# A nanobody against a Legionellales antitoxin domain

A methionine near the target's C-terminus sits on a helix, beside an alanine and a turn away from a tyrosine. Other helical residues, a loop and the chain's short tail complete the site. The target is an antitoxin Xre/MbcA/ParS-like toxin-binding domain-containing protein from Legionellales, and the binder is a 126-residue nanobody. Every structure and verdict on binding here is a prediction about the interface, untested by experiment.

Target sequence: MNISENIQPRKNLVLTKAFCNLAKFYSLTGKDIKHITGISEAGFTRLNQGVKFISPDTKEGEMALLLLRVYRSLNSLVGNNHEKAKRWLNSRNQYFKKTPLEEMATVAGLVSVVNYLDAMRGKL

Starting nanobody: EVQLVESGGGLVQPGGSLRLSCAASGRTDGVFAMAWFRQAPGQEREFVAGILINLDVDLYADSVRGRFTNSRDNSKNTLYLQMNSLRAEDTAVYYCAAVEVTRDPRTGGPKLYEYWGQGTLVTVSS

The predicted pose of the binder on its target:
Amino acid sequence: MNISENIQPRKNLVLTKAFCNLAKFYSLTGKDIKHITGISEAGFTRLNQGVKFISPDTKEGEMALLLLRVYRSLNSLVGNNHEKAKRWLNSRNQYFKKTPLEEMATVAGLVSVVNYLDAMRGKL
Amino acid sequence: EVQLVESGGGLVQPGGSLRLSCAASGRTDGVFAMAWFRQAPGQEREFVAGILINLDVDLYADSVRGRFTNSRDNSKNTLYLQMNSLRAEDTAVYYCAAVEVTRDPRTGGPKLYEYWGQGTLVTVSS
Repeated sequence: MNISENIQPRKNLVLTKAFCNLAKFYSLTGKDIKHITGISEAGFTRLNQGVKFISPDTKEGEMALLLLRVYRSLNSLVGNNHEKAKRWLNSRNQYFKKTPLEEMATVAGLVSVVNYLDAMRGKL
Repeated sequence: EVQLVESGGGLVQPGGSLRLSCAASGRTDGVFAMAWFRQAPGQEREFVAGILINLDVDLYADSVRGRFTNSRDNSKNTLYLQMNSLRAEDTAVYYCAAVEVTRDPRTGGPKLYEYWGQGTLVTVSS
């Protein structure tokens, strides 16, 4: 049974909608999405149009899941205040020596932001 | 390497007000959170109010919401707690705490440090 035949459309649809909402809530551009996940700008457009879905079984899907973890942790910390979340993403953070958005442009940096936010949530 | 010094405690009548200050010094760049805790005799230390500094998020215990307001100056080195409508059950030693995040050289990930002040006594009594 191949992966495409075993894709669960409802799960991938939910994942794709959550990802696209994240990008909207944080005002992420197609270039931001490409730098963070590897999903092309054209691919991101098709996700938003509902004609493509994210599969967690791909490298791009794994990166999208990590970005969703960032969203969930950060959104929890700011109490759904997307403006405060956006300010944090775009402000220089001493721990990263750059903005968290810039840090997330590499795989290691994306994981670093996930770990940072998880540590903050665990302390609170 | 973060030092916290509280001030502003004292004796006040029920319904009165006090303003506590917590001055932070030392290696404050990595401090991501500051908070007030209090401990009454025979009780465990309890969270009162706090701020997530870089996120600009204020947090309050339910028992003080609406009566206490935390704030910080623009330098982000001093945390204040404005306490209004004080009640006898607010009597406690109030402690300032800070949480610093650093990069752990052993793991490469975040490492958290807690710092505490010496406390300032607030007594609410007729």

Numbering runs sequentially along each chain, without an antibody scheme. The nanobody starts out using all its binding loops. In CDR1, F32 rests on that methionine, target M120, and on target K123. In CDR2, L55 lies against target L77, V78 and W88. In CDR3, V101 and P110 cover the surface around target Y95, while E114 forms a salt bridge with target K123. Each candidate is made from, and compared with, the current lead, which at first is this starting design.

## The target's loop and tail

What does T102→S do in CDR3? By the model, it leaves the chance of binding about the same. Threonine only grazes target Y95, and so does serine, which suggests that the deleted methyl group contributes little. Binder L55 also reaches target M120 in this candidate, but the substitution is not kept.

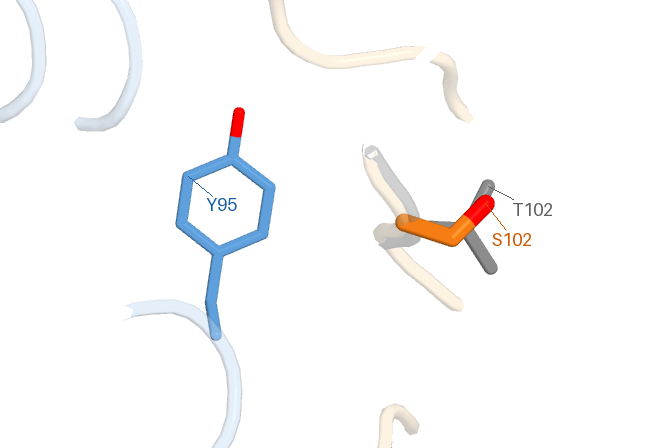
Binder T102→S beside target Y95, with the old side chain in gray, the new one in orange and the target in blue. Here and below, any dashes link polar atoms that lie close in one sampled model; the discussion ignores those that don't recur across predictions.

How about F32→L + D56→F + E114→Q, with a substitution in each loop? Together they are expected to hurt. Binder L32 keeps target M120 but no longer reaches K123, and neutral Q114 touches that lysine without the salt bridge. Binder F56 retains the backbone hydrogen bond to target K84 and adds contact with R87. The looser hold on K123 may be the cost, though no substitution is tested alone.

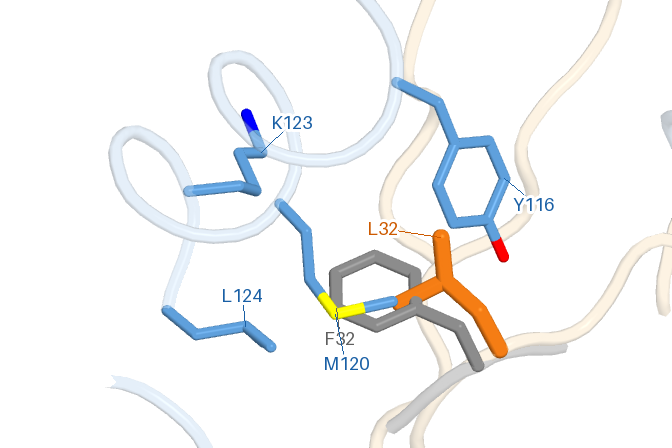
Binder F32→L with target Y116, M120, K123 and L124.

What happens with D29→S + G30→L + L112→K? This candidate is more likely to bind, by the model, and becomes the current lead. Binder D29 and G30 hardly reach target Q94, whereas S29 rests against it and L30 covers both Q94 and Y95. In CDR3, L112 simply leans on target A119 and K123. Its replacement, K112, still lies on A119 and hydrogen-bonds to the backbone of both, much as one expects of an amine near the exposed carbonyls at a helix end.

Binder L55 gains target M120, while V99 and E114 let go of target K123, so the salt bridge appears dispensable. All three substitutions are carried forward and share the credit.

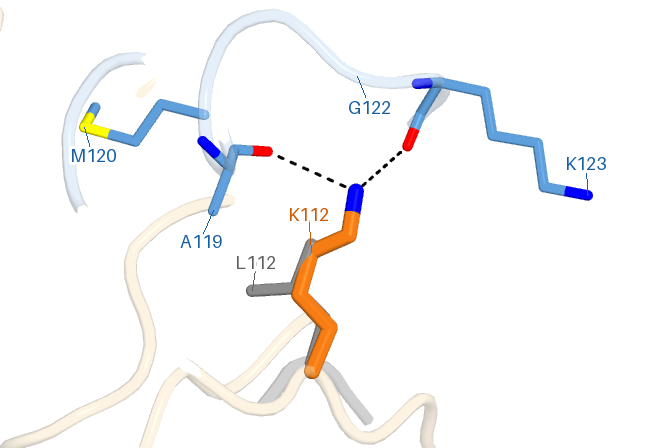
Binder L112→K with target A119, M120, G122 and K123.

## The helical face

Where does L55→I + T102→E + P110→K take the design? The model finds it far less likely to bind and cannot place it reliably, so the new contacts are unknown. In the current lead, L55 sits among target L77, V78, W88 and M120, T102 skims target Y95, and P110 lies on target N115 and A119. Trading a compact, rigid proline for a long charged lysine is one plausible cause, but the effects cannot be separated.

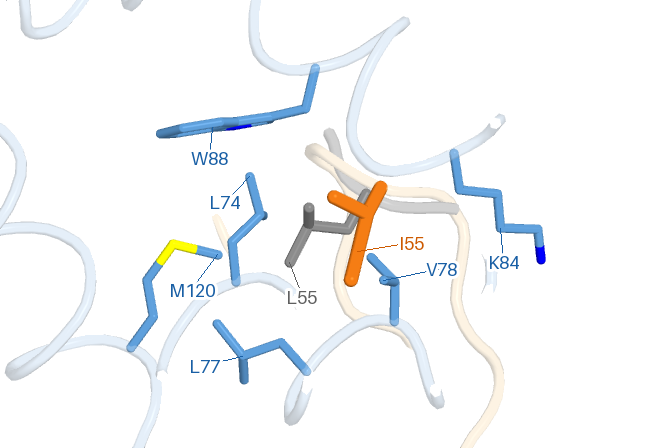
Binder L55→I, overlaid on the earlier design's pose, with target L74, L77, V78, K84, W88 and M120.

And L30→K + F32→Y + P110→H? This set is expected to hurt badly, and it yields no trustworthy complex. It alters the leucine lying on target Q94 and Y95, the phenylalanine on target M120, and the proline on target N115 and A119. Loss of binder P110 is shared with the previous candidate, which raises a suspicion without convicting any one substitution.

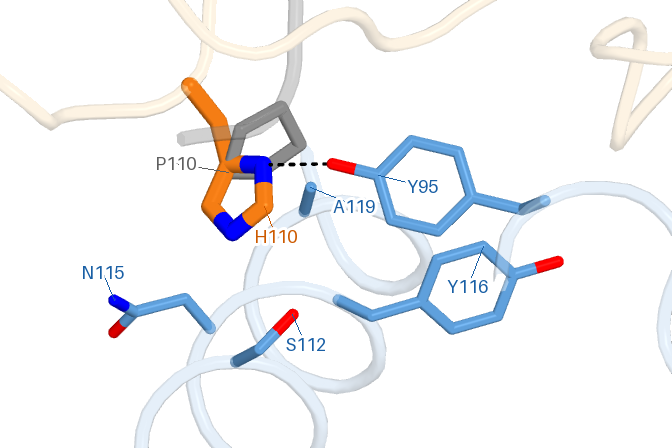
Binder P110→H with target Y95, S112, N115, Y116 and A119.

What follows from S29→L + F32→I + T102→N? Binding becomes much less likely, by the model. Yet each new side chain keeps its predecessor's partner: L29 meets target Q94, I32 meets target M120, and N102 brushes target Y95. Binder K112 loses its hydrogen bond to the backbone of target A119, and binder A35 gains target L124. The lost bond may matter, but these small shifts do not explain so large a drop.

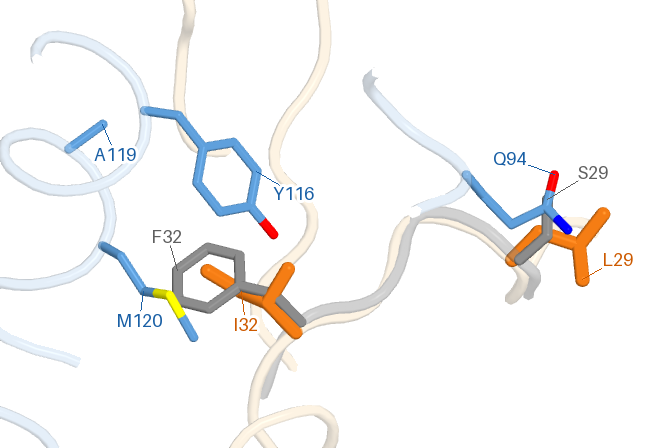
Binder F32→I + S29→L with target Q94, Y116, A119 and M120.

What does P110→D do on its own? It is expected to hurt severely, leaving no dependable placement on the target. Here the damage belongs to binder position 110. Proline offers target N115 and A119 a small nonpolar ring and also restrains the CDR3 backbone. Aspartate does neither and carries a charge that is costly to bury, so lost packing, a looser loop or both may be responsible.

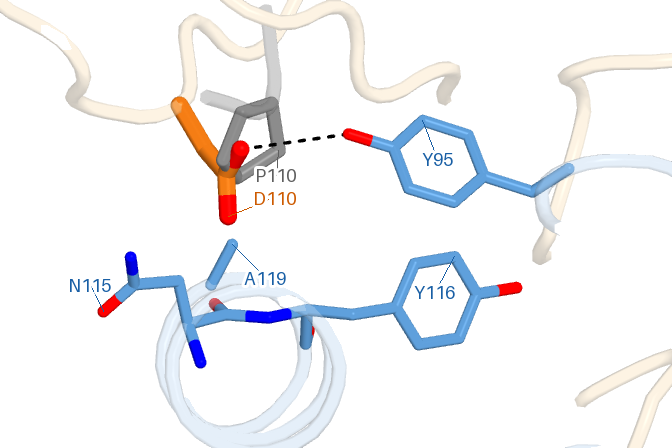
Binder P110→D with target Y95, N115, Y116 and A119.

How does F32→H + L55→H + V101→L fare? By the model it is far less likely to bind, and its position is too uncertain to read contacts from. In the current lead, F32 covers target M120, V101 touches target Y95 and Y116, and L55 occupies the hydrophobic patch around target W88. A polar histidine plausibly suits that patch poorly, although the other substitutions could contribute.

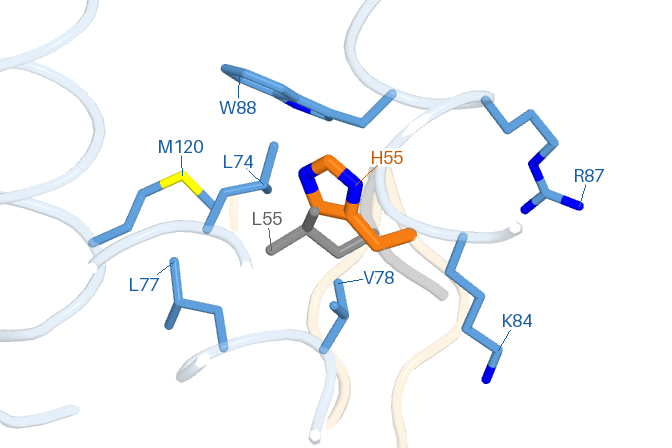
Binder L55→H, overlaid on the earlier design's pose, with target L77, V78, W88, M120 and their neighbors.

## CDR3 around target Y95

What should we expect from G109→P? The substitution is expected to hurt greatly, and the model settles on no credible complex. Binder G109 has only a glancing contact with target Y95, so lost packing is an unlikely explanation. Glycine allows backbone angles that proline forbids, and the loop may need them to present the neighboring P110.

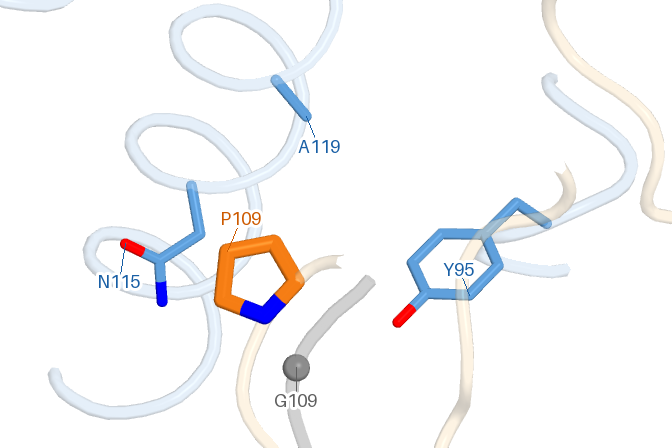
Binder G109→P with target Y95, N115 and A119.

What of D56→E + R103→H + G108→P? This candidate is much less likely to bind, by the model, and its contacts cannot be assigned. In the current lead, D56 makes a backbone hydrogen bond to target K84, R103 lies on target Y95 and hydrogen-bonds to target S112, and G108 scarcely meets Y95. Histidine lacks arginine's reach, and proline may distort the loop, but neither explanation is isolated.

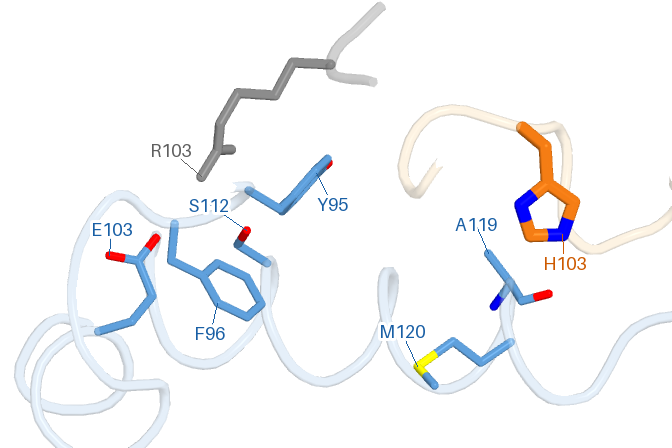
Binder R103→H, overlaid on the earlier design's pose, with target Y95, F96, E103, S112, A119 and M120.

How does the interface respond to V101→M? The substitution is expected to help, and it joins the current lead. Valine touches target Y95 and Y116, while methionine keeps both and extends to A119 and M120. Since nothing else is substituted, the gain belongs to this position. A longer, flexible, nonpolar side chain probably fills space between the target's loop and helix that short, branched valine leaves open.

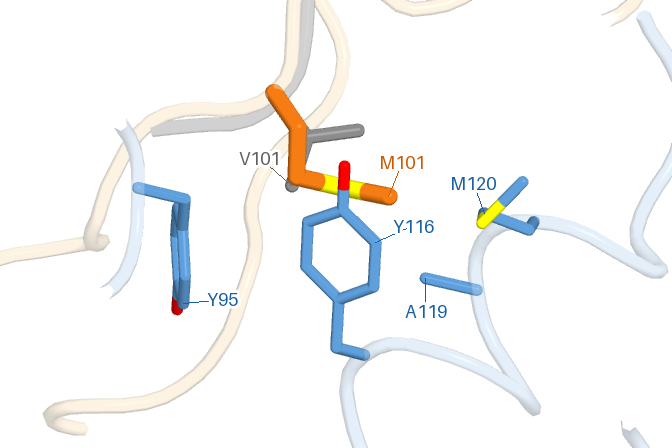
Binder V101→M with target Y95, Y116, A119 and M120.

## The target's last helix and its surroundings

What does A33→I bring to CDR1? It makes binding far less likely, by the model. Alanine is only just in reach of target L124, whereas isoleucine presses on target M120 and K123. Binder F32 gains target Y116, and binder L52 gains target L77 and L124. However, L55 loses target V78, M101 loses target M120, and P110 loses target N115. The added bulk seems to shift the nanobody, buying new contacts at the expense of more useful ones.

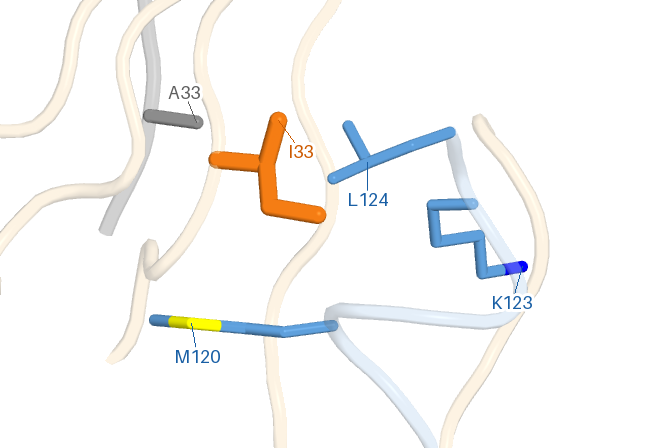
Binder A33→I with target M120, K123 and L124.

What if S29→D + M101→V + K112→L restores the starting residues at these positions? That is expected to hurt. Binder D29 still meets target Q94, but V101 falls short of target A119, and L112 cannot make lysine's hydrogen bonds to the target backbone. Renewed contacts of binder V99 and E114 with target K123, and of binder L52 with target L124, apparently do not compensate. The result fits the earlier gains, and the current lead stays.

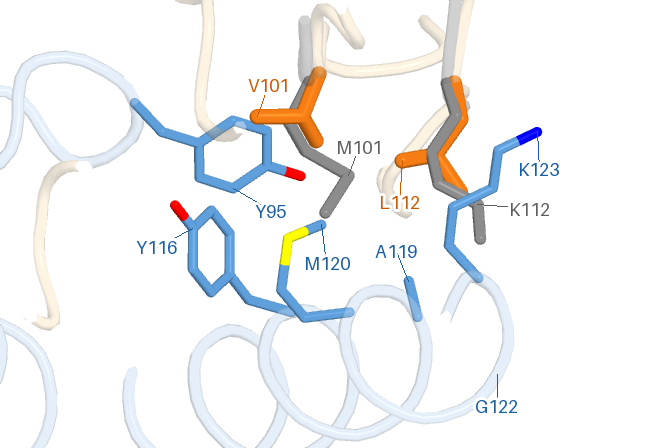
Binder M101→V + K112→L with target Y95, Y116, A119, M120, G122 and K123.

Where does S29→R + L30→Y + P110→M land? By the model, it is much less likely to bind. Binder R29 and Y30 preserve the contacts with the target's loop, and Y30 adds a hydrogen bond to target K97. Binder M110 keeps target N115 but exchanges A119 for Y116, while binder M101 slips off target M120. Given the other substitutions at 110, losing proline is the likeliest cause, which would mean that nonpolar character alone is insufficient there.

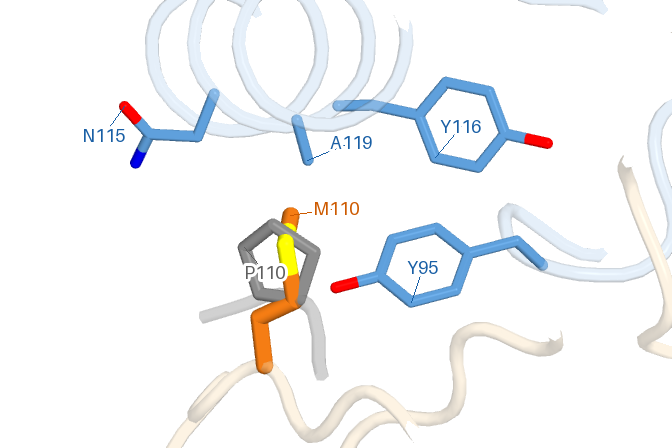
Binder P110→M with target Y95, N115, Y116 and A119.

## From target W88 to the terminal leucine

What comes of F32→Y + N54→Q + E114→R? The combination is expected to help, and all three substitutions enter the current lead. Binder Y32 keeps target M120 and adds L124. In CDR2, N54 merely brushes target W88 and N93, while the longer Q54 hydrogen-bonds to the backbone of target R92. Binder E114, by now only grazing target L124, gives way to an arginine that lies on it and hydrogen-bonds to the backbone of K123 and L124.

Binder P110 also picks up target Y95. A positive hydrogen-bond donor should suit the oxygen atoms at the end of the target chain, but the gain cannot be assigned to R114 alone.

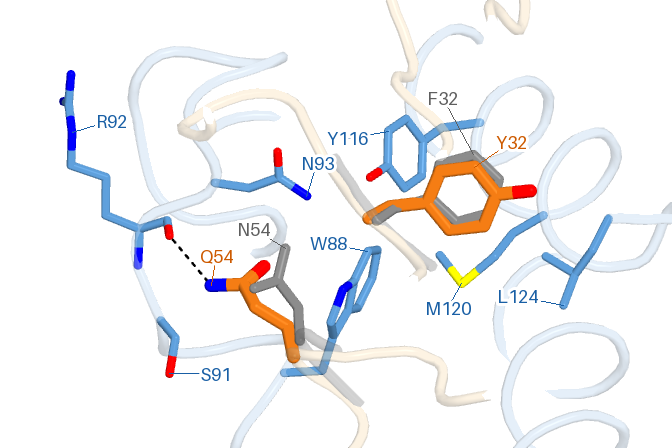
Binder F32→Y + N54→Q with target W88, S91, R92, N93, Y116, M120 and L124.

How much does Y32→Q matter? The candidate is about as likely to bind as the current lead, by the model. Glutamine gives up tyrosine's contacts with target M120 and L124, settles against Y116, and hydrogen-bonds to N93 and Y116. Binder Q54 gains target N93 and binder R103 bonds to target S112, while S29 and L30 lose their hold on the target's loop. The gains and losses seem to cancel, and Y32 is retained.

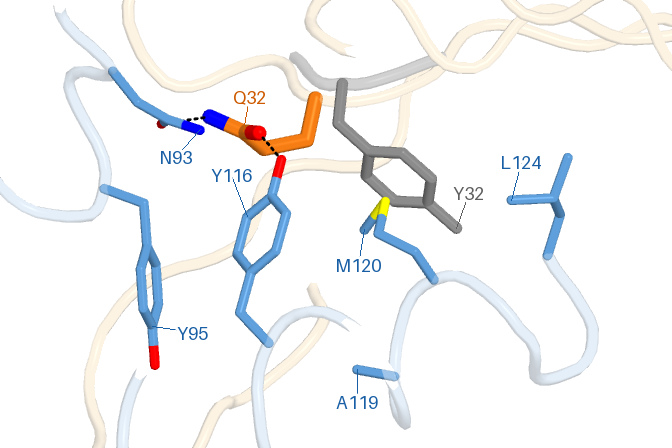
Binder Y32→Q with target N93, Y95, Y116, A119, M120 and L124.

And what does L55→I do by itself? It is expected neither to help nor to hurt, so L55 stays. Isoleucine holds target L77, V78 and W88 but misses M120. Binder Q54 trades its bond to target R92 for bonds to W88 and Y116, and binder R114 loses its bond to target K123. This tolerance suggests that isoleucine is not the main trouble in L55→I + T102→E + P110→K, although the surrounding design differs.

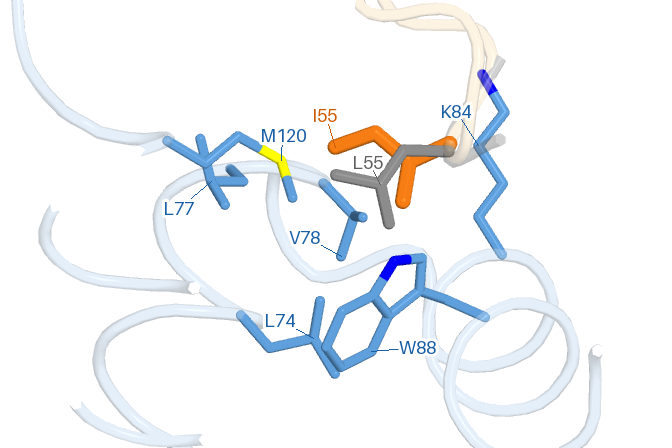
Binder L55→I with target L74, L77, V78, K84, W88 and M120.

## The whole interface

The best design carries D29→S + G30→L + F32→Y + N54→Q + V101→M + L112→K + E114→R. By the model it is far more likely to bind than the starting nanobody, and its interface is predicted with confidence.

Final sequence: EVQLVESGGGLVQPGGSLRLSCAASGRTSLVYAMAWFRQAPGQEREFVAGILIQLDVDLYADSVRGRFTNSRDNSKNTLYLQMNSLRAEDTAVYYCAAVEMTRDPRTGGPKKYRYWGQGTLVTVSS

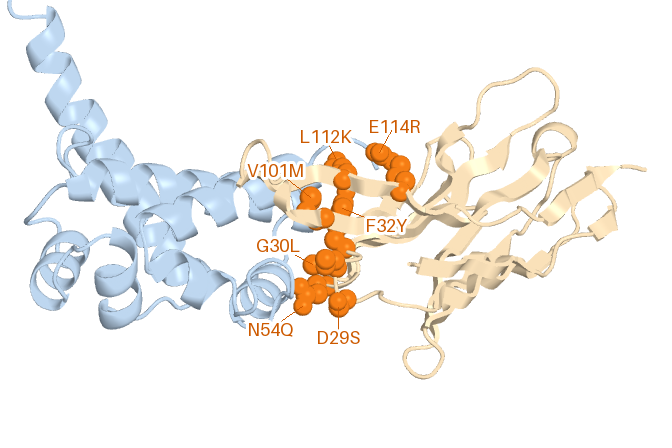
The final complex, with the target in pale blue, the binder in pale orange and the side chains that differ from the start as orange spheres.

What, then, does this target want? The predictions favor a closely fitted nonpolar center. Methionine at binder position 101 spans target Y95, Y116, A119 and M120, with proline at 110 beside it. Leucine or isoleucine at 55 covers target L77, V78 and W88. Binder position 32 accepts either an aromatic ring on target M120 or a glutamine that hydrogen-bonds nearby.

At the edges, the predictions favor long hydrogen-bond donors that reach the target's backbone: binder K112 and R114 at the helix end and tail, and Q54 at target R92. Binder S29 and L30 add contact around target Q94. These edge residues arrive in groups, so their individual worth is less certain.

The predictions argue against replacing binder P110, putting proline at 109 or crowding position 33 with isoleucine, and more tentatively against a polar residue at 55. An added contact appears worthwhile only when the central packing survives it.